# Side-chain preferences of a minibinder against a MalT-like TPR protein

The binder covers a largely helical surface of a MalT-like TPR region domain-containing protein from Streptomyces, where nonpolar side chains lie among polar and charged ones. The starting design, an 82-residue minibinder, meets this surface mainly through its first and third helices. All structures and outcomes described here are computed predictions, not laboratory measurements.

Target sequence, possibly one domain of the protein: MSEEAVEICRRLAVGNPAAYEPNLAHSLTVLAMVAMRWGDLSGALRVTAEAVELYRRRIVTTPTLLPKLHTVLKLQALVLDKLGRPEDAETVRRWLGEDPLPPGSHN

Starting binder sequence: SEEEERRELVAAYRKLATTAVELIEEFGAESDKDTSASEEKFEEASEEFMEAIESGGSESELAEKADRFNDAFLELFVALSE

The predicted pose of the binder on its target:
Amino acid sequence: MSEEAVEICRRLAVGNPAAYEPNLAHSLTVLAMVAMRWGDLSGALRVTAEAVELYRRRIVTTPTLLPKLHTVLKLQALVLDKLGRPEDAETVRRWLGEDPLPPGSHN
Amino acid sequence: SEEEERRELVAAYRKLATTAVELIEEFGAESDKDTSASEEKFEEASEEFMEAIESGGSESELAEKADRFNDAFLELFVALSE
């Protein structure tokens, strides 16, 4: 089901990237958690990397995407921990600390 | 068309919400962790997201609720994972 949602959003994003790439990134975030649950950590890392890039490309022009990017980066750090790459996970978490959103919550 | 694109987007959101709820039910049933606070937050976010989906909320409202949903989903997923 999450793969179906990703497929829908990817098709929409082909037709209108600016409108739908954020939705694609959101669906990839869900897919990554599903992949982690199945034990497909390499797949989860690949999927979070795509989601990060989709958000990152648009962050300067659409700063409201920053909280969404932070959510995906938190997930990416968790994937890296599970892969046995704690130094890489720490690097990601440090980035989150160096570019903080308003404190106390997701946005 | 714009209406068709919105219909497809709503369908995708509905699939994501269903997937997350099913995953949490299965994962929660296997866990011995006390995740009551995170579960409550996820239930609230899920209800708000699904209500926005069903009521035909604006794109900005759907995006905001989708964010809160993903944040709550991740928080609960982490709590269940240790």
């Amino acid at each position: 089901m999450s793969e179906e949602a990703v497929e829908i959003c990817r098709r929409l994003a082909v037709g209108n990237p600016a409108a739908y790439e954020p939705n694609l990134a959101h669906s990839l975030t869900v897919l990554a958690m599903v992949a982690m649950r199945w034990g497909d950590l390499s797949g989860a890392l690949r999927v979070t990397a795509e989601a990060v890039e989709l958000y990152r490309r648009r962050i300067v022009t659409t700063p409201t995407l920053l909280p969404k990017l932070h959510t995906v980066l938190k997930l990416q750090a968790l994937v890296l921990d599970k892969l046995g790459r704690p130094e890489d996970a720490e690097t990601v978490r440090r980035w989150l600390g160096e570019d903080p959103l308003p404190p106390g919550s997701h946005n | 068309s714009e209406e068709e694109e919105r219909r497809e987007l709503v369908a995708a959101y509905r699939k994501l919400a269903t997937t997350a709820v099913e995953l949490i039910e299965e994962f929660g049933a296997e866990s011995d962790k006390d995740t009551s606070a995170s579960e409550e937050k996820f239930e609230e976010a899920s209800e708000e997201f699904m209500e926005a989906i069903e009521s035909g909320g604006s794109e900005s409202e759907l995006a905001e609720k989708a964010d809160r949903f993903n944040d709550a989903f991740l928080e609960l997923f982490v709590a269940l994972s240790e």

Each variant applies several binder edits to the running best, initially the starting design.

## 1. Binder positions 9, 12, 15 and 74

The variant with p.Leu9Ile, p.Ala12Ser, p.Lys15Arg and p.Leu74Arg is predicted to bind far more weakly. Its placement on the target is uncertain, so its contacts are unknown. Binder Leu74 originally rests against target Met33, Thr71 and Leu75, a mostly nonpolar patch that plausibly disfavors arginine's charge.

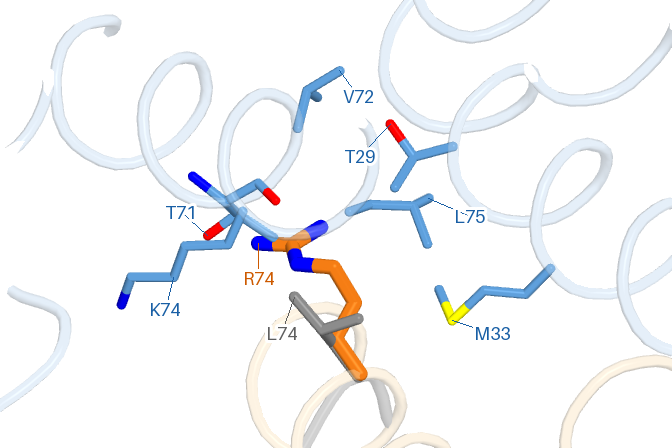
The p.Leu74Arg edit, overlaid on the earlier pose, with the old side chain gray, the new one orange, and target residues including Met33, Thr71 and Leu75 blue. Each close-up shows one of several predicted models, with close polar atoms joined by dashes; the description keeps to bonds found in a majority of the models.

## 2. Binder positions 5, 66, 70 and 74

With p.Glu5Gln, p.Ala66Ile, p.Asn70Asp and p.Leu74Tyr, predicted affinity decreases sharply. Binder Asp70 gains a salt bridge to target Lys68, but position 66 loses its backbone hydrogen bond to target His26, and Tyr74 loses target Leu75. Isoleucine's bulk or tyrosine's hydroxyl may fit poorly here.

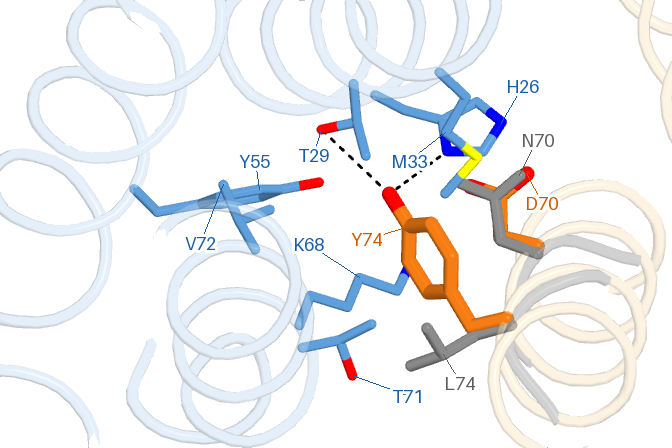
The p.Leu74Tyr and p.Asn70Asp edits near target His26, Met33, Lys68 and Thr71, with the old binder overlaid on the new pose.

## 3. Binder positions 13, 19, 23 and 73

Combining p.Tyr13Arg, p.Thr19Ile, p.Leu23Phe and p.Phe73Ala is predicted to impair binding greatly. Binder Ile19 and Phe23 add contacts, but Ala73 only grazes target Met33, where phenylalanine covered both Val30 and Met33. Removing the ring may leave a nonpolar cavity.

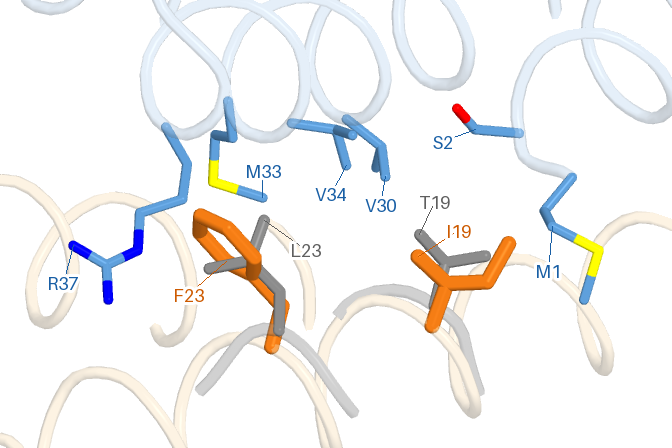
The p.Leu23Phe and p.Thr19Ile edits beside target Met1, Ser2, Val34 and Arg37.

## 4. Binder positions 15, 26, 63 and 73

The variant with p.Lys15Tyr, p.Glu26Ser, p.Ala63Arg and p.Phe73Leu is predicted to bind more tightly. It becomes the running best, and all four edits carry forward.

Binder Tyr15 gives up lysine's salt bridge to target Glu4 but spreads across target Met1, Glu4, Ala5 and Ile8. Binder Ser26, replacing a scarcely engaged glutamate, hydrogen-bonds to target Arg37 and touches Trp38. The broad ring and the short polar side chain may both help, though neither is tested alone. Binder Leu73 retains target Met33, while Arg63 makes no lasting contact.

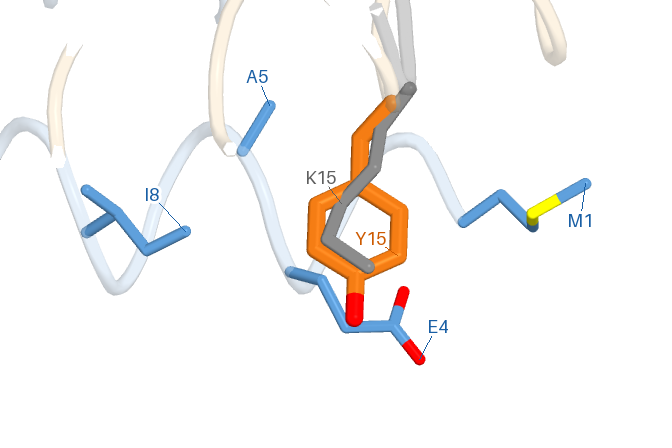
The p.Lys15Tyr edit beside target Met1, Glu4, Ala5 and Ile8.

## 5. Binder positions 8, 67, 71 and 77

Together, p.Glu8Ala, p.Asp67Asn, p.Asp71Asn and p.Phe77Asn are predicted to impair binding severely. Binder positions 8 and 67 lose their salt bridges to target Arg11 and Lys68. Binder Asn77 keeps target Met36 but loses Met33 and Leu75, suggesting that a small amide covers this hydrophobic patch poorly.

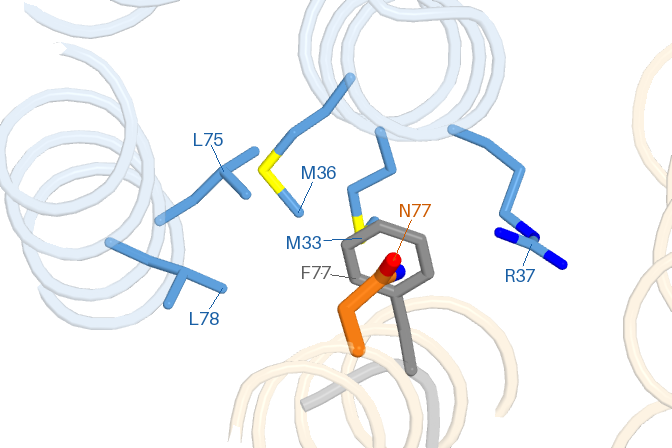
The p.Phe77Asn edit near target Met33, Met36 and Leu75.

## 6. Binder positions 12, 22, 71 and 73

After p.Ala12Arg, p.Glu22Lys, p.Asp71Glu and p.Leu73Ala, the design is predicted to bind much worse. No reliable bound arrangement emerges. Arginine may crowd the space that binder Ala12 occupies against target Ala5 and Ile8, and shortening binder Leu73 probably uncovers target Met33.

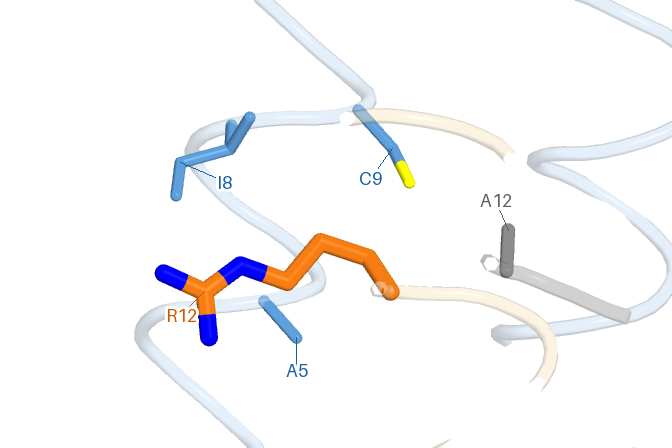
The p.Ala12Arg edit beside target Ala5, Ile8 and Cys9.

## 7. Binder positions 15, 19, 27 and 63

With p.Tyr15Asn, p.Thr19Ala, p.Phe27Leu and p.Arg63Thr, predicted affinity decreases. Binder Asn15 reaches only target Met1, giving up Glu4, Ala5 and Ile8. Binder Ala19 lacks threonine's hydroxyl, and the hydrogen bond to the target's Ser2 backbone disappears. Either loss could contribute.

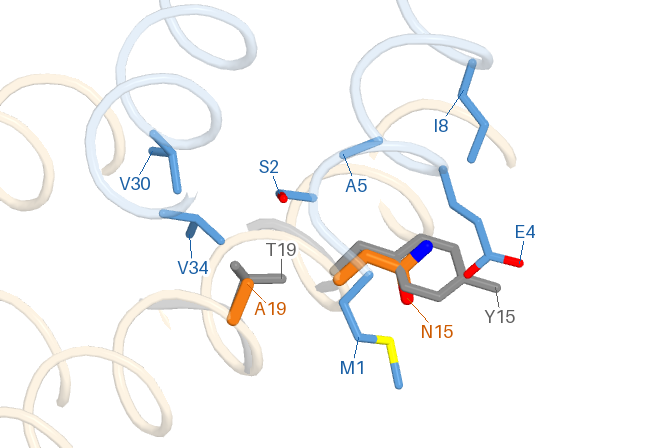
The p.Tyr15Asn and p.Thr19Ala edits near target Met1, Ser2, Glu4 and Ile8.

## 8. Binder positions 8, 9, 23 and 30

A variant carrying p.Glu8Leu, p.Leu9Ile, p.Leu23Phe and p.Glu30Gln is predicted to bind much more weakly. The salt bridge to target Arg11 disappears. Binder Phe23 keeps leucine's partners, but Ser26 loses its hydrogen bonds to target Arg37, which now bonds to binder Gln30. The larger ring may disturb the fit around that arginine.

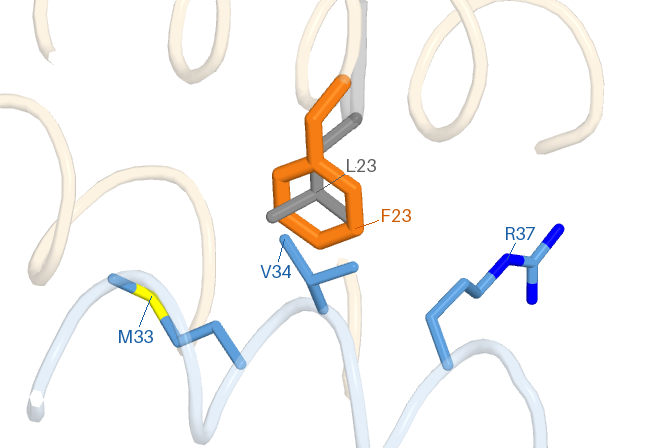
The p.Leu23Phe edit beside target Met33, Val34 and Arg37.

## 9. Binder positions 8, 26, 63 and 77

The edits p.Glu8Gln, p.Ser26Gly, p.Arg63Tyr and p.Phe77Tyr leave predicted affinity about the same and are not kept. The salt bridge to target Arg11 is lost, and binder Gly26 retains only the backbone hydrogen bond to target Arg37. Gains may offset these losses: binder Tyr63 meets target Pro22 and His26, and binder Tyr77 hydrogen-bonds to the target's Met33 backbone.

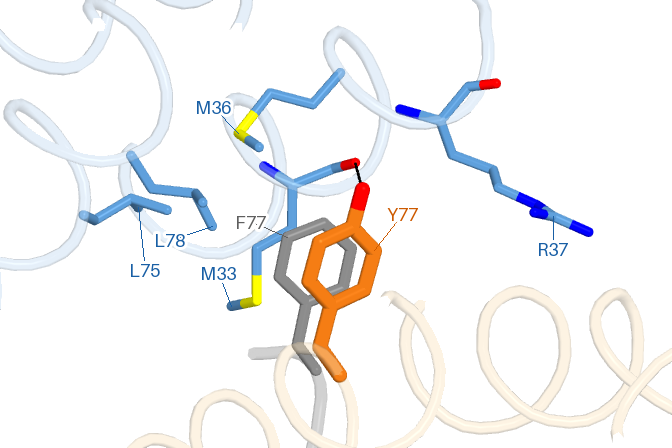
The p.Phe77Tyr edit near target Met33, Met36 and Leu75.

## 10. Binder positions 5, 8, 19 and 27

Introducing p.Glu5Leu, p.Glu8Arg, p.Thr19Ile and p.Phe27Ile is predicted to impair binding greatly. The nonpolar replacements at binder positions 5 and 19 forfeit hydrogen bonds to target Tyr20 and Ser2. Binder Arg8 loses the salt bridge to target Arg11, and their like charges may repel.

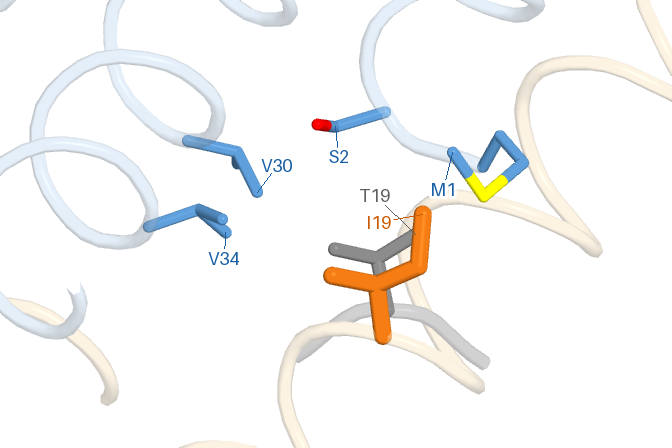
The p.Thr19Ile edit beside target Met1, Ser2, Val30 and Val34.

## 11. Binder positions 27, 37, 63 and 81

With p.Phe27Leu, p.Ala37Pro, p.Arg63Thr and p.Ser81Val, predicted affinity is essentially unchanged, and the running best stands. Binder Leu27 still lies against target Arg37, and binder positions 37 and 63 remain without stable contacts, which may explain the tolerance. Binder Val81 loses a backbone hydrogen bond to target Lys82.

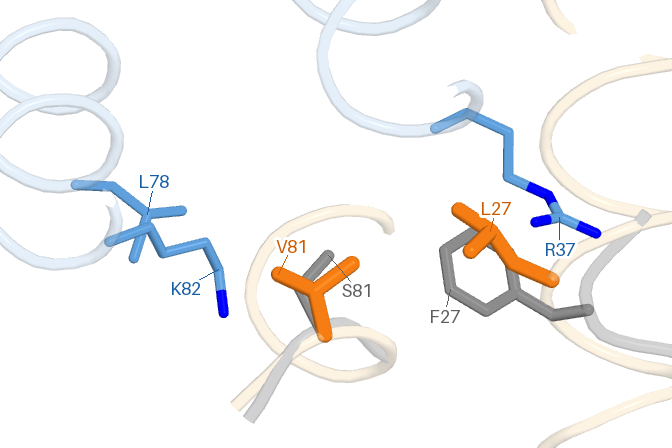
The p.Ser81Val and p.Phe27Leu edits near target Arg37, Leu78 and Lys82.

## 12. Binder positions 12, 22, 73 and 74

The variant with p.Ala12Gly, p.Glu22Asp, p.Leu73Met and p.Leu74Ile is predicted to bind far worse. Without alanine's methyl group, binder Gly12 loses target Ala5 and Ile8, and nearby Tyr15 loses target Glu4 and Ile8. Glycine may also loosen the helix. Binder Ile74 trades target Met33 for Thr29.

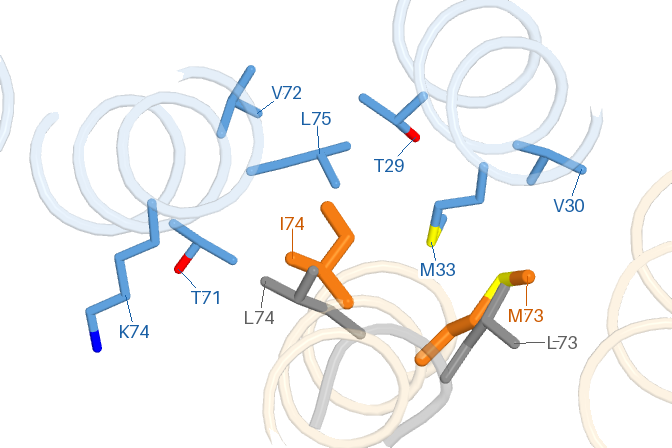
The p.Leu74Ile and p.Leu73Met edits near target Thr29, Val30, Met33 and Leu75.

## 13. Binder positions 15, 23, 27 and 63

Under p.Tyr15Met, p.Leu23Glu, p.Phe27Ala and p.Arg63Ser, predicted affinity decreases steeply. Binder Glu23 forms a salt bridge with target Arg37 but gives up Met33 and Val34, so the charge pair may be a poor exchange for nonpolar packing. Binder Met15 also loses target Met1.

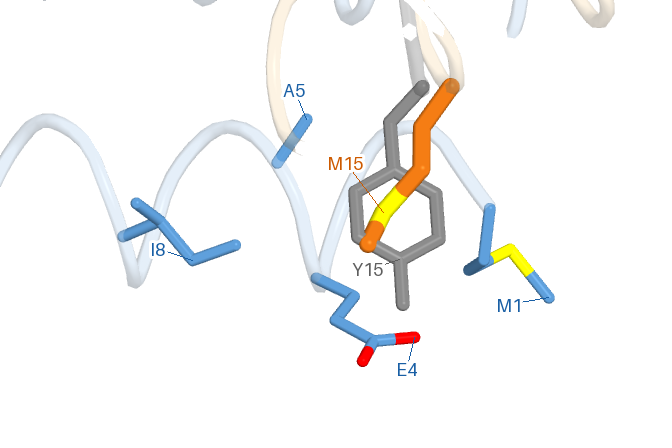
The p.Tyr15Met edit beside target Met1, Glu4, Ala5 and Ile8.

## 14. Binder positions 9, 66, 74 and 77

Combining p.Leu9Asp, p.Ala66His, p.Leu74Ser and p.Phe77Tyr is predicted to impair binding severely. The variant cannot be placed reliably. Polar residues replace binder Leu9, which met target Tyr20, and binder Leu74, which met target Met33, Thr71 and Leu75. Lost hydrophobic contact on both helices is a plausible cause.

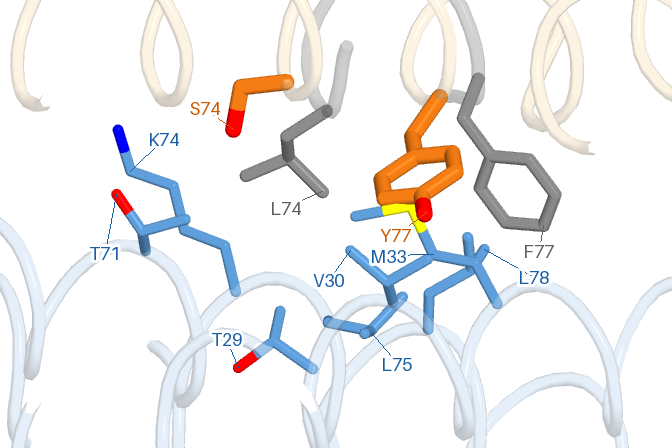
The p.Phe77Tyr and p.Leu74Ser edits, overlaid on the earlier pose, near target Met33, Thr71 and Leu75.

## 15. Binder positions 5, 12, 13 and 67

With p.Glu5Asp, p.Ala12Val, p.Tyr13Glu and p.Asp67Asn, the design is predicted to bind far more weakly. Binder Asp5 exchanges a hydrogen bond to target Tyr20 for a salt bridge to Arg11. Binder Val12 keeps alanine's partners, but Tyr15 loses target Glu4 and Ile8, perhaps because the branched valine displaces the helix.

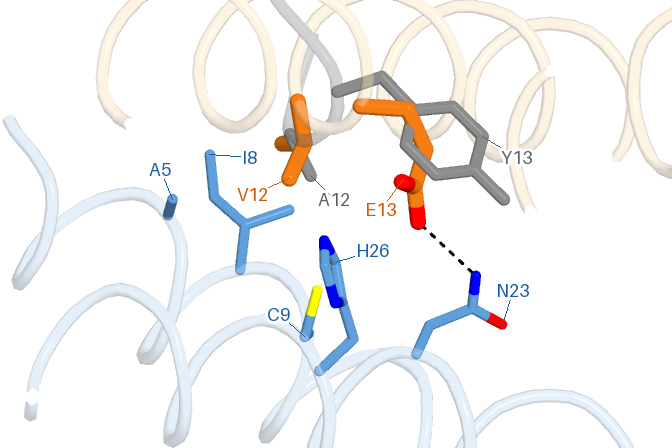
The p.Ala12Val and p.Tyr13Glu edits near target Ala5, Ile8 and Asn23.

## 16. Binder positions 12, 15, 16 and 70

A variant bearing p.Ala12Leu, p.Tyr15Phe, p.Leu16Phe and p.Asn70Thr is predicted to bind much worse. Binder Leu12 reaches target Cys9, but Phe15 loses target Glu4 and Ile8, Phe16 loses target Ala5 and Ser27, and Glu5 loses target Leu12 and Tyr20. Added bulk may keep the binder's first helix from sitting closely.

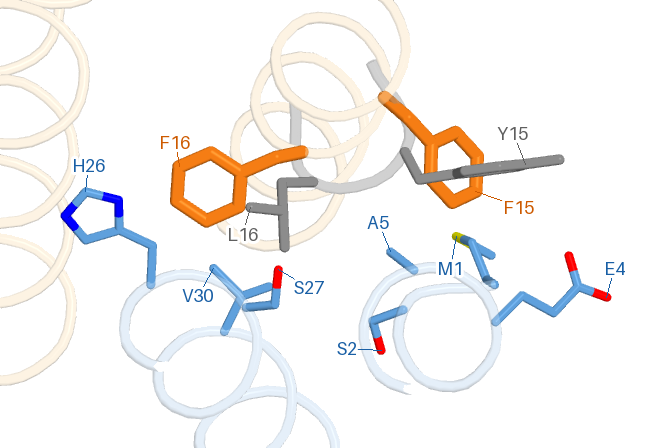
The p.Tyr15Phe and p.Leu16Phe edits near target Met1, Ala5, His26 and Val30.

## 17. Binder positions 8, 66, 70 and 74

Together, p.Glu8Gln, p.Ala66Ser, p.Asn70Gly and p.Leu74Phe are predicted to improve binding. All four pass into the new running best.

Binder Ser66 hydrogen-bonds to target His26 through both backbone and side chain, while Gly70 gives up asparagine's bond to that histidine. Binder Phe74 leaves target Met33 and lies against Thr71, Lys74 and Leu75, whose aliphatic portions suit a nonpolar ring. These changes may outweigh the lost salt bridge to target Arg11, but no single edit can be credited.

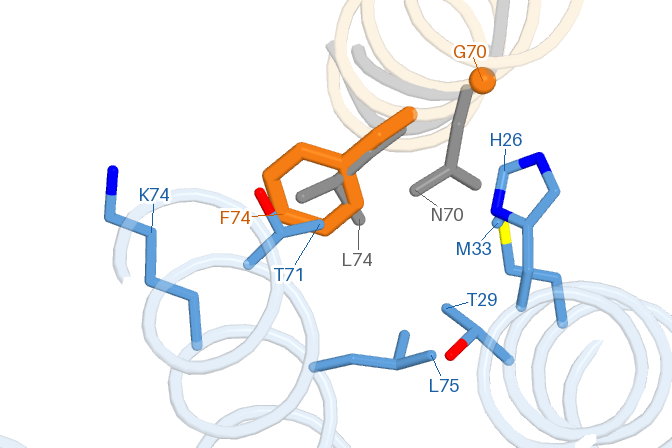
The p.Leu74Phe and p.Asn70Gly edits near target His26, Thr71, Lys74 and Leu75.

## 18. Binder positions 5, 15, 22 and 23

Following p.Glu5Asn, p.Tyr15Phe, p.Glu22His and p.Leu23Arg, predicted affinity decreases sharply. Binder Phe15 keeps tyrosine's contacts, so the cause may lie elsewhere. Binder Arg23 loses target Met33 and Arg37 while gaining Trp38, possibly because the two arginines repel. Binder Asn5 loses the hydrogen bond to target Tyr20, and His22 leaves target Met1.

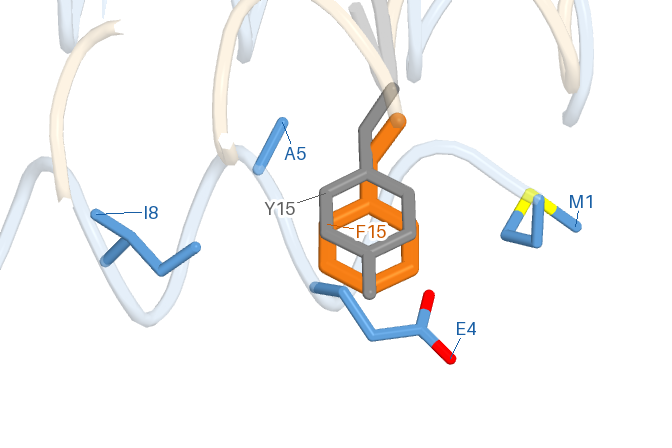
The p.Tyr15Phe edit beside target Met1, Glu4, Ala5 and Ile8.

## 19. Binder positions 22, 23, 73 and 74

The variant with p.Glu22Lys, p.Leu23Met, p.Leu73Phe and p.Phe74Leu is predicted to bind more weakly. Binder Met23 and Phe73 keep their predecessors' partners, while Leu74 trades target Lys74 for Met33. Binder Lys22 loses target Met1, and Ser26 loses its hydrogen bonds to target Arg37. Any of these losses could matter.

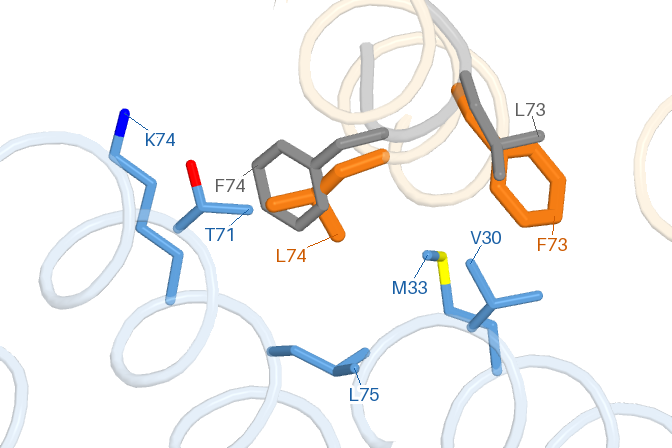
The p.Phe74Leu and p.Leu73Phe edits near target Val30, Met33, Lys74 and Leu75.

## The resulting design

The overall best is variant 17, which is predicted to bind better than the starting design. It carries p.Lys15Tyr, p.Glu26Ser, p.Ala63Arg and p.Phe73Leu from variant 4, plus p.Glu8Gln, p.Ala66Ser, p.Asn70Gly and p.Leu74Phe.

Final binder sequence: SEEEERRQLVAAYRYLATTAVELIESFGAESDKDTSASEEKFEEASEEFMEAIESGGSESELREKSDRFGDALFELFVALSE

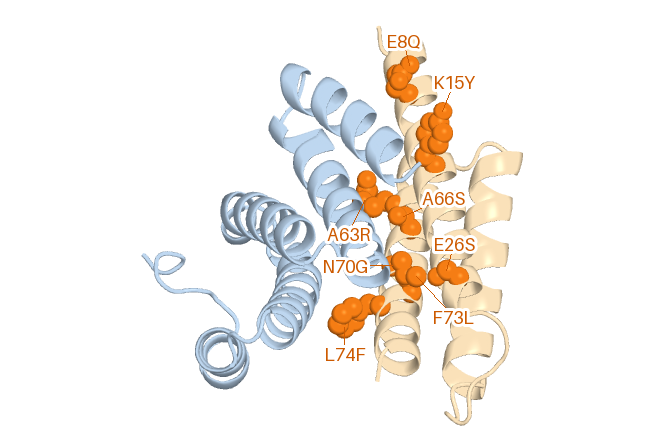
The final complex, with the target pale blue, the binder pale orange and side chains that differ from the start as orange spheres.

## What the predictions favor

Because edits always come in groups, these preferences are inferences. On the binder's first helix, the predictions favor a close fit: alanine at 12 against target Ile8, tyrosine at 15 across target Glu4, Ala5 and Ile8, and leucines at 9, 16 and 23 against target Tyr20, Val30 and Val34, respectively. On the third helix, they favor leucine at 73 over target Val30 and Met33, phenylalanine at 74 against target Thr71, Lys74 and Leu75, and an aromatic ring at 77 over target Met33 and Met36.

Around this core, the favored design makes hydrogen bonds from binder Glu5, Tyr13, Thr19, Ser26 and Ser66 to target Tyr20, Asn23, Ser2, Arg37 and His26, respectively. Binder position 63 appears tolerant, and the salt bridge from position 8 seems dispensable.

The predictions argue against enlarging or shrinking binder Ala12, placing charge or a ring at 23, cutting 73 down to alanine, and putting charged or small polar side chains at 9, 74 or 77.